Scientist: The site on this Streptomyces LuxR C-terminal-related transcriptional regulator mixes exposed hydrophobic side chains with glutamates and arginines, so a binder must cover greasy surface while accommodating both kinds of charge. Ours is a nanobody, and both chains are numbered sequentially, without an antibody scheme.

The target is: MTGPGRPRLGERRRGGRGAGRGRDAEAALSRIEELTLAERDVLRLLGTGLSNAEIAGQLYLSAGTVKAHISRTLTRTGCANRVQAAVLAHDVGLLNDR

The starting nanobody is: EVQLVESGGGQVETGGSLRLSCQASGSISSLRIVAWFRQRPGKEREFVATIFIGDGFTTYGSSVKGRFTISRDNAKSTVYLQMNSLKPEDTAVYYCYARRGKTRSWGQGTQVTVSS

Computed backbone of the complex, before any changes:
């Protein structure tokens, strides 16, 4: 290795035989348990890769309201950006709600 | 600290079903989430399912989606994991997990063995 080759930030966490390592999911659950229902819905939809306009359409909200919800969701979960939020959504199974 | 007691584990054939129970001390209405994790032989503990107690919203690990269902009965202070279409790879110790405030609690675990 010729130095810090690959950054590990945002690395997918796949154990050999299971999705979502338990330690990662346990920590992720603690970050989302205080979210409002709207914020949890926004986090789930961010995890699916939808644009703000698409999220607004699905939640019947204005684009401005969605932007505000995204900002609050990032702040409350300690995510620096949408990519981190999408990883968080995956870790807690929000994309697999049934 | 909430005390959690799992039950309902056992041995079942491939394709069979089991229902696990996790009884919590006090009312589960004071909890925000209850979750199931499992630890397969020689593996790290892995996420199985979560229920948000306030609104009943549920999430699942990808390996169990469509086969397992988490639910609750507030009157009995109990969370259930209904496991259908069981496979040998579901063999594990299943743990109930909850938080009250900053305190994390784990049950002692219940063994599920799925024979071929």
């Amino acid at each position: 290795m010729t130095g810090p080759g690959r950054p590990r930030l945002g690395e997918r966490r796949r154990g050999g035989r299971g999705a979502g390592r338990g330690r990662d999911a346990e920590a992720a659950l603690s970050r989302i348990e205080e979210l409002t229902l709207a914020e949890r819905d926004v986090l789930r939809l961010l995890g699916t890769g939808l644009s703000n306009a698409e999220i607004a359409g699905q939640l019947y909200l204005s684009a401005g309201t969605v932007k505000a919800h995204i900002s609050r969701t990032l702040t409350r979960t300690g995510c620096a950006n949408r990519v981190q939020a999408a990883v968080l959504a995956h870790d807690v199974g929000l994309l697999n709600d049934r | 600290e909430v005390q959690l007691v799992e039950s309902g584990g056992g041995q079942v054939e491939t394709g069979g079903s089991l229902r696990l129970s996790c009884q919590a001390s006090g009312s589960i209405s004071s909890l925000r989430i209850v979750a199931w994790f499992r630890q397969r032989p020689g593996k790290e503990r892995e996420f199985v399912a979560t229920i948000f107690i306030g609104d009943g919203f549920t999430t699942y690990g990808s390996s169990v989606k469509g086969r397992f269902t988490i639910s609750r009965d507030n009157a009995k202070s109990t969370v259930y994991l209904q496991m259908n279409s069981l496979k040998p790879e579901d063999t594990a110790v299943y743990y109930c997990y909850a938080r009250r405030g900053k305190t994390r609690s784990w049950g002692q675990g219940t063994q599920v063995t799925v024979s071929s």

Colleague: All the structures and binding effects here come from computation, not measurement. Each mutant is compared with the parent, meaning the best design so far, and edits always refer to the binder.

Scientist: What happens with p.Phe52Leu in CDR2 and p.Arg99Tyr in CDR3?

Colleague: Together they are predicted to weaken binding greatly. In the parent, Phe52 rests against target Ile32 and Arg40, while binder Arg99 forms a salt bridge with target Glu33. The mutant cannot be placed reliably, so blaming the lost ring or charge is only an inference.

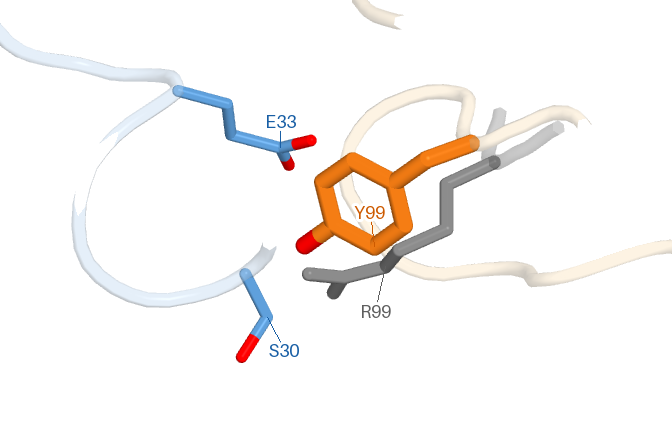
The p.Arg99Tyr edit near target Ser30 and Glu33, overlaid on the parent's pose, with the old side chain gray, the new one orange and target residues blue. Throughout, dashed lines are the polar contacts of just the one model drawn; the text counts only contacts that most of the models share.

Scientist: And p.Tyr97Arg with p.Arg104Lys, both in CDR3?

Colleague: That pair is predicted to strengthen binding, and it becomes the parent. Tyr97 only grazes target Glu26 and Leu29, whereas Arg97 forms salt bridges with target Glu26 and Glu33, lies against Leu29 and hydrogen-bonds to Ser30. Binder Lys104 retains the bridge to Glu26. Extra positive charge plausibly suits this acidic helix face, though neither edit is isolated.

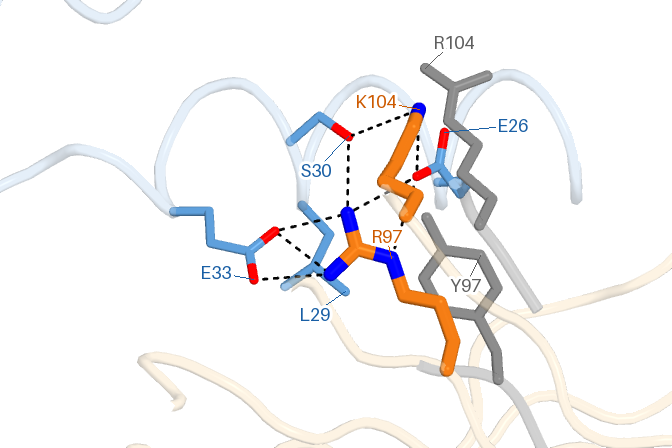
Edits p.Tyr97Arg and p.Arg104Lys beside target Glu26, Leu29, Ser30 and Glu33.

Scientist: How about p.Ala35Phe in CDR1 with p.Lys104Ser?

Colleague: Binding is predicted to weaken. Phe35 presses on target Leu29 and Glu33, where alanine hardly reaches Leu29. Ser104 exchanges the salt bridge with target Glu26 for a hydrogen bond to Glu33. The nanobody shifts, and its Ile33 loses target Leu29 and Ile32. Added bulk, lost charge or both could be responsible.

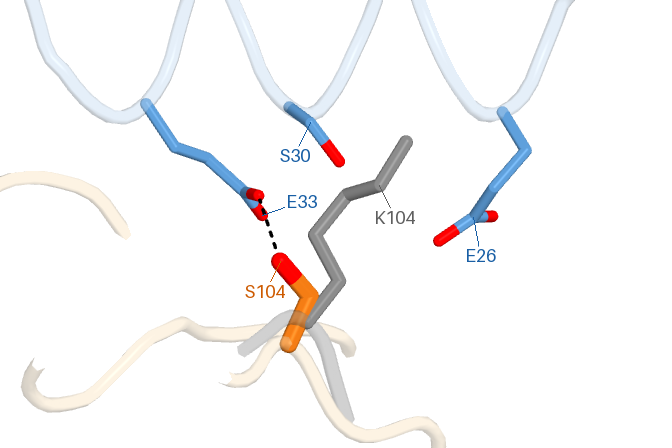
The p.Lys104Ser edit near target Glu26, Ser30 and Glu33, with the parent overlaid on the new pose.

Scientist: What do p.Arg99Asp and p.Gly101Glu do in CDR3?

Colleague: They are predicted to weaken binding severely. In this parent, Arg99 touches target Glu33 and pairs with Glu34, while binder Gly101 has no consistent partner. No dependable complex emerges, but carboxylates placed near those glutamates would probably be repelled.

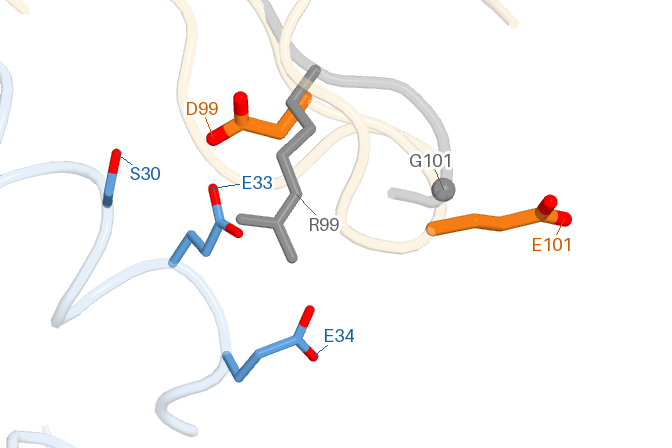
Edits p.Arg99Asp and p.Gly101Glu near target Ser30, Glu33 and Glu34.

Scientist: Suppose p.Arg99Asp comes with p.Phe57Leu in CDR2.

Colleague: Again, binding is predicted to weaken greatly. The parent's Phe57 lies against target Arg40 and Leu94, and leucine offers less surface. The mutant's placement is uncertain, and the charge reversal it shares with the previous mutant might be enough to explain the result.

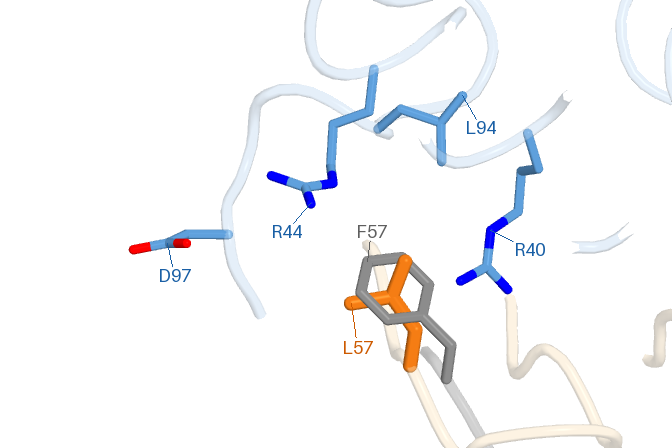
The p.Phe57Leu edit among target Arg40, Arg44, Leu94 and Asp97.

Scientist: What about p.Arg97Tyr, restoring the tyrosine, with p.Gly101Thr?

Colleague: This mutant is predicted to strengthen binding, so both edits carry forward. Tyr97 gives up the arginine's salt bridges but settles against target Glu26 and Leu29, and Thr101 reaches target Glu34. Binder Tyr60 also gains a backbone hydrogen bond with target Asn96. The bridges from position 97 therefore seem dispensable here, perhaps offset by the new contacts.

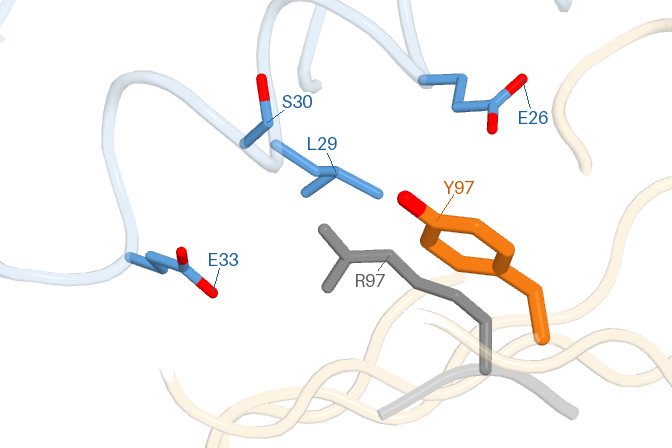
The p.Arg97Tyr edit beside target Glu26, Leu29, Ser30 and Glu33.

Scientist: And p.Ile33Val in CDR1 plus p.Tyr97Val?

Colleague: These are predicted to weaken binding sharply. The parent's Ile33 covers target Leu29 and Glu33, and its Tyr97 covers target Glu26 and Leu29. Shortening both may leave Leu29 poorly enclosed, although there is no trustworthy mutant structure to check.

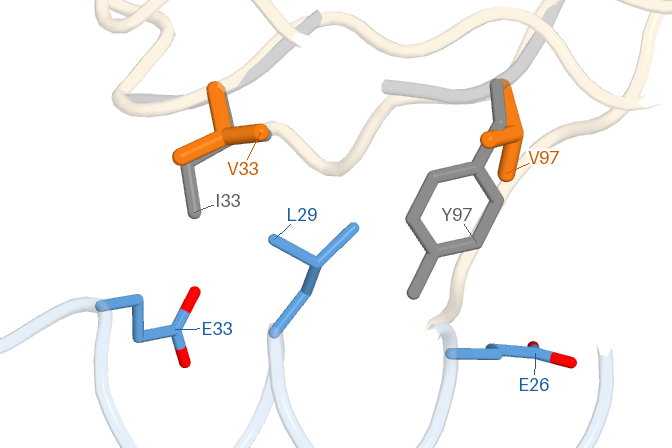
Edits p.Ile33Val and p.Tyr97Val, overlaid on the parent's pose, near target Glu26, Leu29 and Glu33.

Scientist: How does p.Ile33Met fare with p.Arg99Tyr?

Colleague: A large weakening of binding is predicted. Met33 keeps isoleucine's partners. Arg99 lies along target Leu29, Ser30 and Glu33, whereas Tyr99 touches Glu33 and hydrogen-bonds to target Glu34, with no salt bridge. Binder Phe37 and Arg45 also lose target Gly22. The missing charge is a reasonable suspect, but methionine is not cleared.

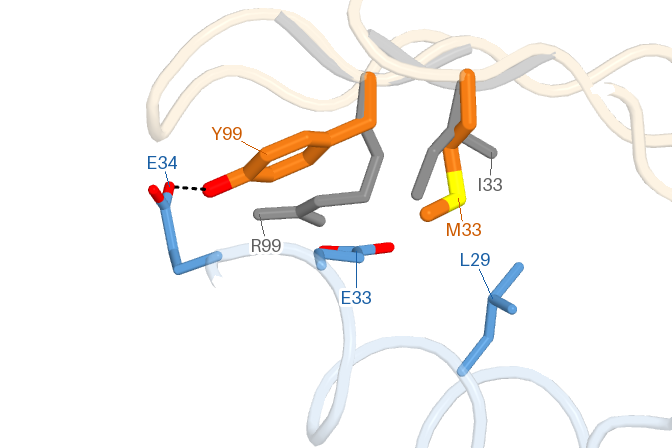
Edits p.Arg99Tyr and p.Ile33Met near target Leu29, Glu33 and Glu34, with the parent overlaid on the new pose.

Scientist: What of p.Arg32Asn in CDR1 with p.Lys104Arg?

Colleague: Predicted binding is essentially unchanged, and the parent stays. Asn32 preserves the contact with target Glu33 and adds a hydrogen bond to it, while Arg104 bridges to target Glu26 just as lysine does. Either cation appears to serve at 104.

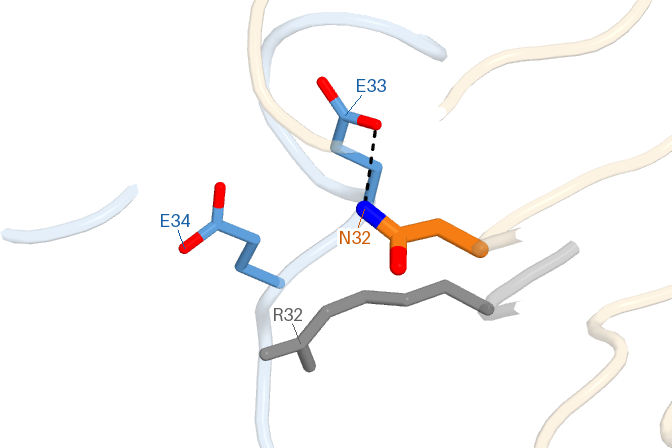
The p.Arg32Asn edit beside target Glu33 and Glu34.

Scientist: In CDR2, what follows from p.Phe52Met and p.Asp55Gly?

Colleague: They are predicted to weaken binding substantially. Met52 still meets target Ile32 but no longer Arg40. Asp55 leans on target Leu37 and forms a salt bridge with Arg40, whereas glycine merely brushes Leu37. Both edits thus let go of the same target arginine, which may explain the loss.

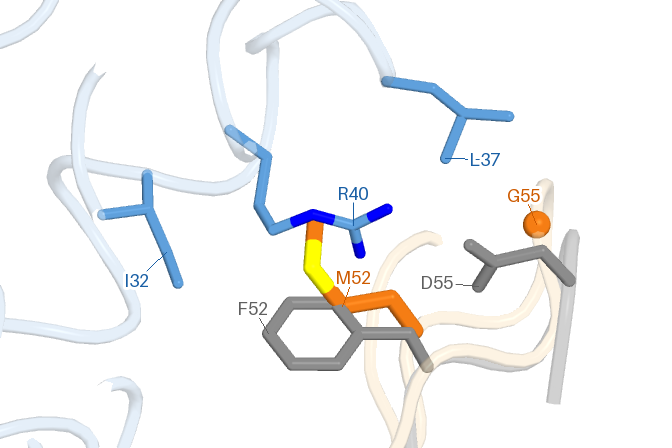
Edits p.Phe52Met and p.Asp55Gly beside target Ile32, Leu37 and Arg40.

Scientist: And p.Phe52Thr combined with p.Arg99Tyr?

Colleague: This combination is predicted to weaken binding greatly, and it yields no credible bound arrangement. Threonine is probably too short to span target Ile32 and Arg40 as phenylalanine does, and neutral tyrosine cannot reproduce the salt bridge to target Glu33.

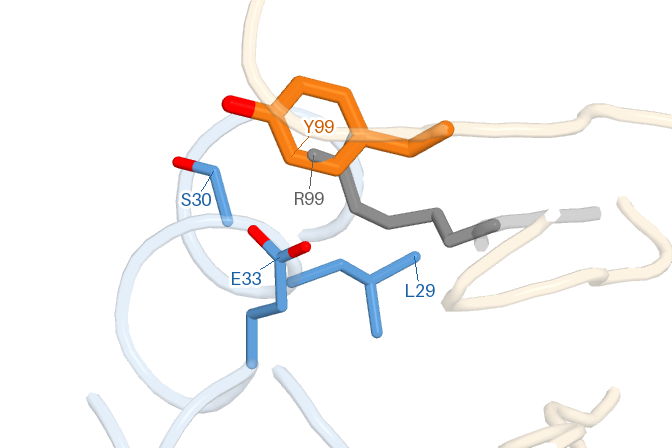
The p.Arg99Tyr edit near target Leu29, Ser30 and Glu33.

Scientist: What about p.Phe52Tyr with p.Arg99Asp?

Colleague: Much weaker binding is predicted here too, with the new contacts unresolved. Tyrosine keeps a ring for target Ile32 and Arg40, but aspartate puts a like charge where arginine pairs with target Glu33. Repulsion would fit every Asp99 mutant so far, leaving the tyrosine's effect unclear.

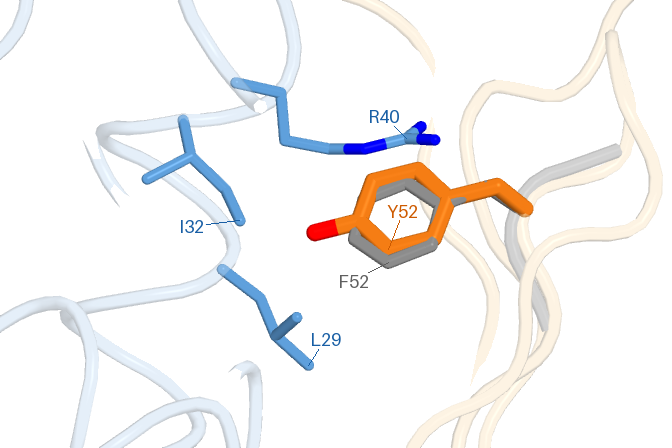
The p.Phe52Tyr edit, overlaid on the parent's pose, near target Leu29, Ile32 and Arg40.

Scientist: How do p.Thr58Gln in CDR2 and p.Arg99Lys compare with the parent?

Colleague: They are predicted to weaken binding by a wide margin. Gln58, like threonine, only skims target Asp97 and Arg98. Lys99 keeps the bridge to target Glu33 but loses Leu29 and Ser30, and binder Arg32, Ile33 and Tyr97 also shed contacts. Charge alone seems insufficient at 99, where arginine's longer reach and flat guanidinium group may matter too.

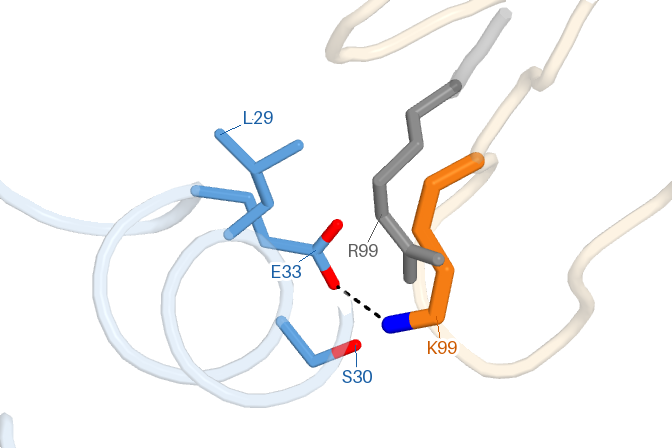
The p.Arg99Lys edit beside target Leu29, Ser30 and Glu33.

Scientist: And p.Phe52Tyr alongside p.Thr101Asp?

Colleague: Binding is predicted to weaken steeply. Tyr52 meets target Ile32 and Arg40 as phenylalanine does, so its contacts offer no explanation. Asp101 loses threonine's contact with target Glu34 and makes a backbone hydrogen bond to Glu33. The cost could come from an acid near those glutamates, or from partly burying tyrosine's hydroxyl.

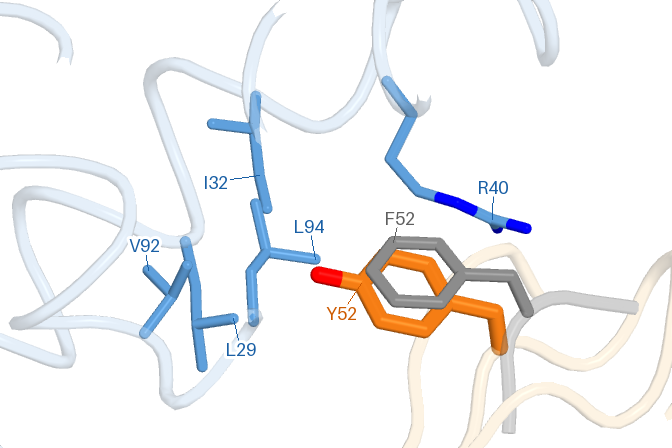
The p.Phe52Tyr edit among target Leu29, Ile32, Arg40, Val92 and Leu94.

Scientist: What happens with p.Phe57Trp and p.Thr58Arg?

Colleague: The pair is predicted to strengthen binding and gives a new parent. Trp57 keeps the phenylalanine's contacts with target Arg40, Leu94 and Asp97, extends to Leu37, Asp41 and Arg44, and hydrogen-bonds to Asp97. A broad indole with a hydrogen-bond donor plausibly suits this mixed surface. Binder Arg58 sits near target Arg98, a like charge, so tryptophan looks the likelier contributor, though the edits are never separated.

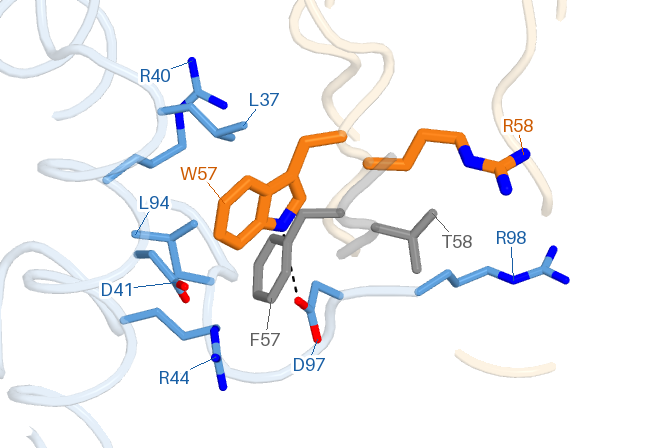
Edits p.Phe57Trp and p.Thr58Arg among target Leu37, Arg40, Asp41, Arg44, Leu94, Asp97 and Arg98.

Scientist: What about p.Tyr97Arg, this time with p.Lys104Gln?

Colleague: That is predicted to weaken binding greatly. Arg97 keeps target Leu29 and bridges to Glu33 but leaves Glu26, while Gln104 offers Glu26 a hydrogen bond in place of a salt bridge. The nanobody moves, and its Trp57 loses target Leu37 and Asp41. Since Arg97 is accommodated earlier alongside Lys104, and the Ser104 mutant also shifts, I suspect the lost charge at 104.

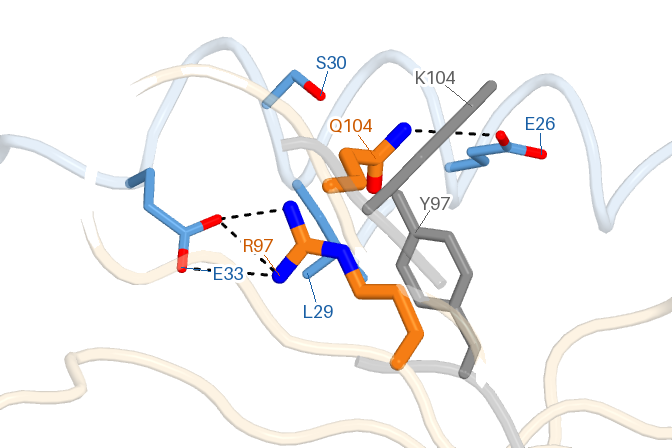
Edits p.Tyr97Arg and p.Lys104Gln beside target Glu26, Leu29, Ser30 and Glu33.

Scientist: And p.Phe52Asn with p.Thr59Ile, both in CDR2?

Colleague: They are predicted to weaken binding severely. Asn52 abandons target Ile32 and Arg40 for a hydrogen bond to the Glu33 backbone. Ile59 still touches target Gly93 and Leu94 but lacks the hydroxyl that bonds to the backbone of target Val92. The binder repositions, again pulling its Trp57 off target Leu37 and Asp41. Either edit could contribute.

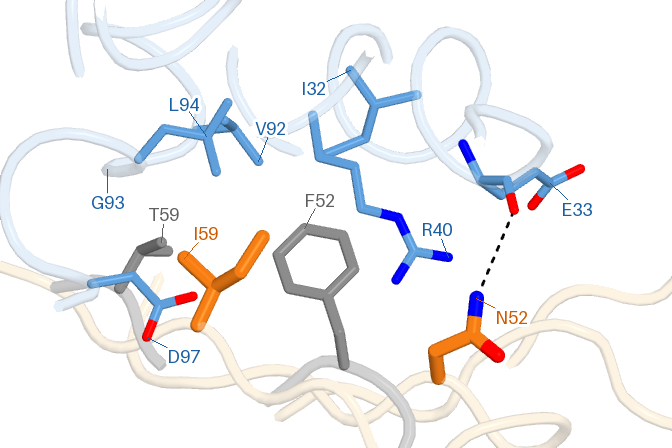
Edits p.Thr59Ile and p.Phe52Asn among target Ile32, Glu33, Arg40, Val92, Gly93 and Leu94.

Scientist: Which design comes out best overall?

Colleague: The one carrying p.Phe57Trp, p.Thr58Arg, p.Gly101Thr and p.Arg104Lys, with the original tyrosine at 97. It is predicted to bind much more strongly than the starting nanobody, and its interface is modelled with confidence.

Its sequence is: EVQLVESGGGQVETGGSLRLSCQASGSISSLRIVAWFRQRPGKEREFVATIFIGDGWRTYGSSVKGRFTISRDNAKSTVYLQMNSLKPEDTAVYYCYARRTKTKSWGQGTQVTVSS

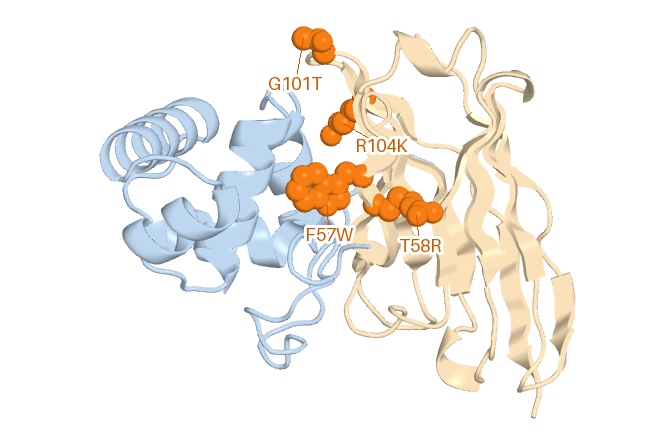
The whole final complex, with the target pale blue, the binder pale orange and side chains that differ from the start as orange spheres.

Scientist: So what does this target want from a binder?

Colleague: Along its acidic helix, the predictions favor positive charge combined with close packing: binder Arg99 against target Glu33, lysine or arginine at 104 against target Glu26, and binder Ile33, Phe37 and Tyr97 around target Leu29. Neutral threonine suits binder position 101, and position 32 appears to tolerate asparagine.

Around target Arg40, they favor binder Phe52, Asp55 and Trp57, which supply aromatic surface and a countercharge, with binder Thr59 hydrogen-bonding to the target backbone nearby.

They argue against acids at binder positions 99 and 101, neutral residues at 104, shrinking the side chains around target Leu29, and replacing binder Arg99 or Phe52 even with close relatives. Because the edits all come in pairs, each preference at a single position remains an inference.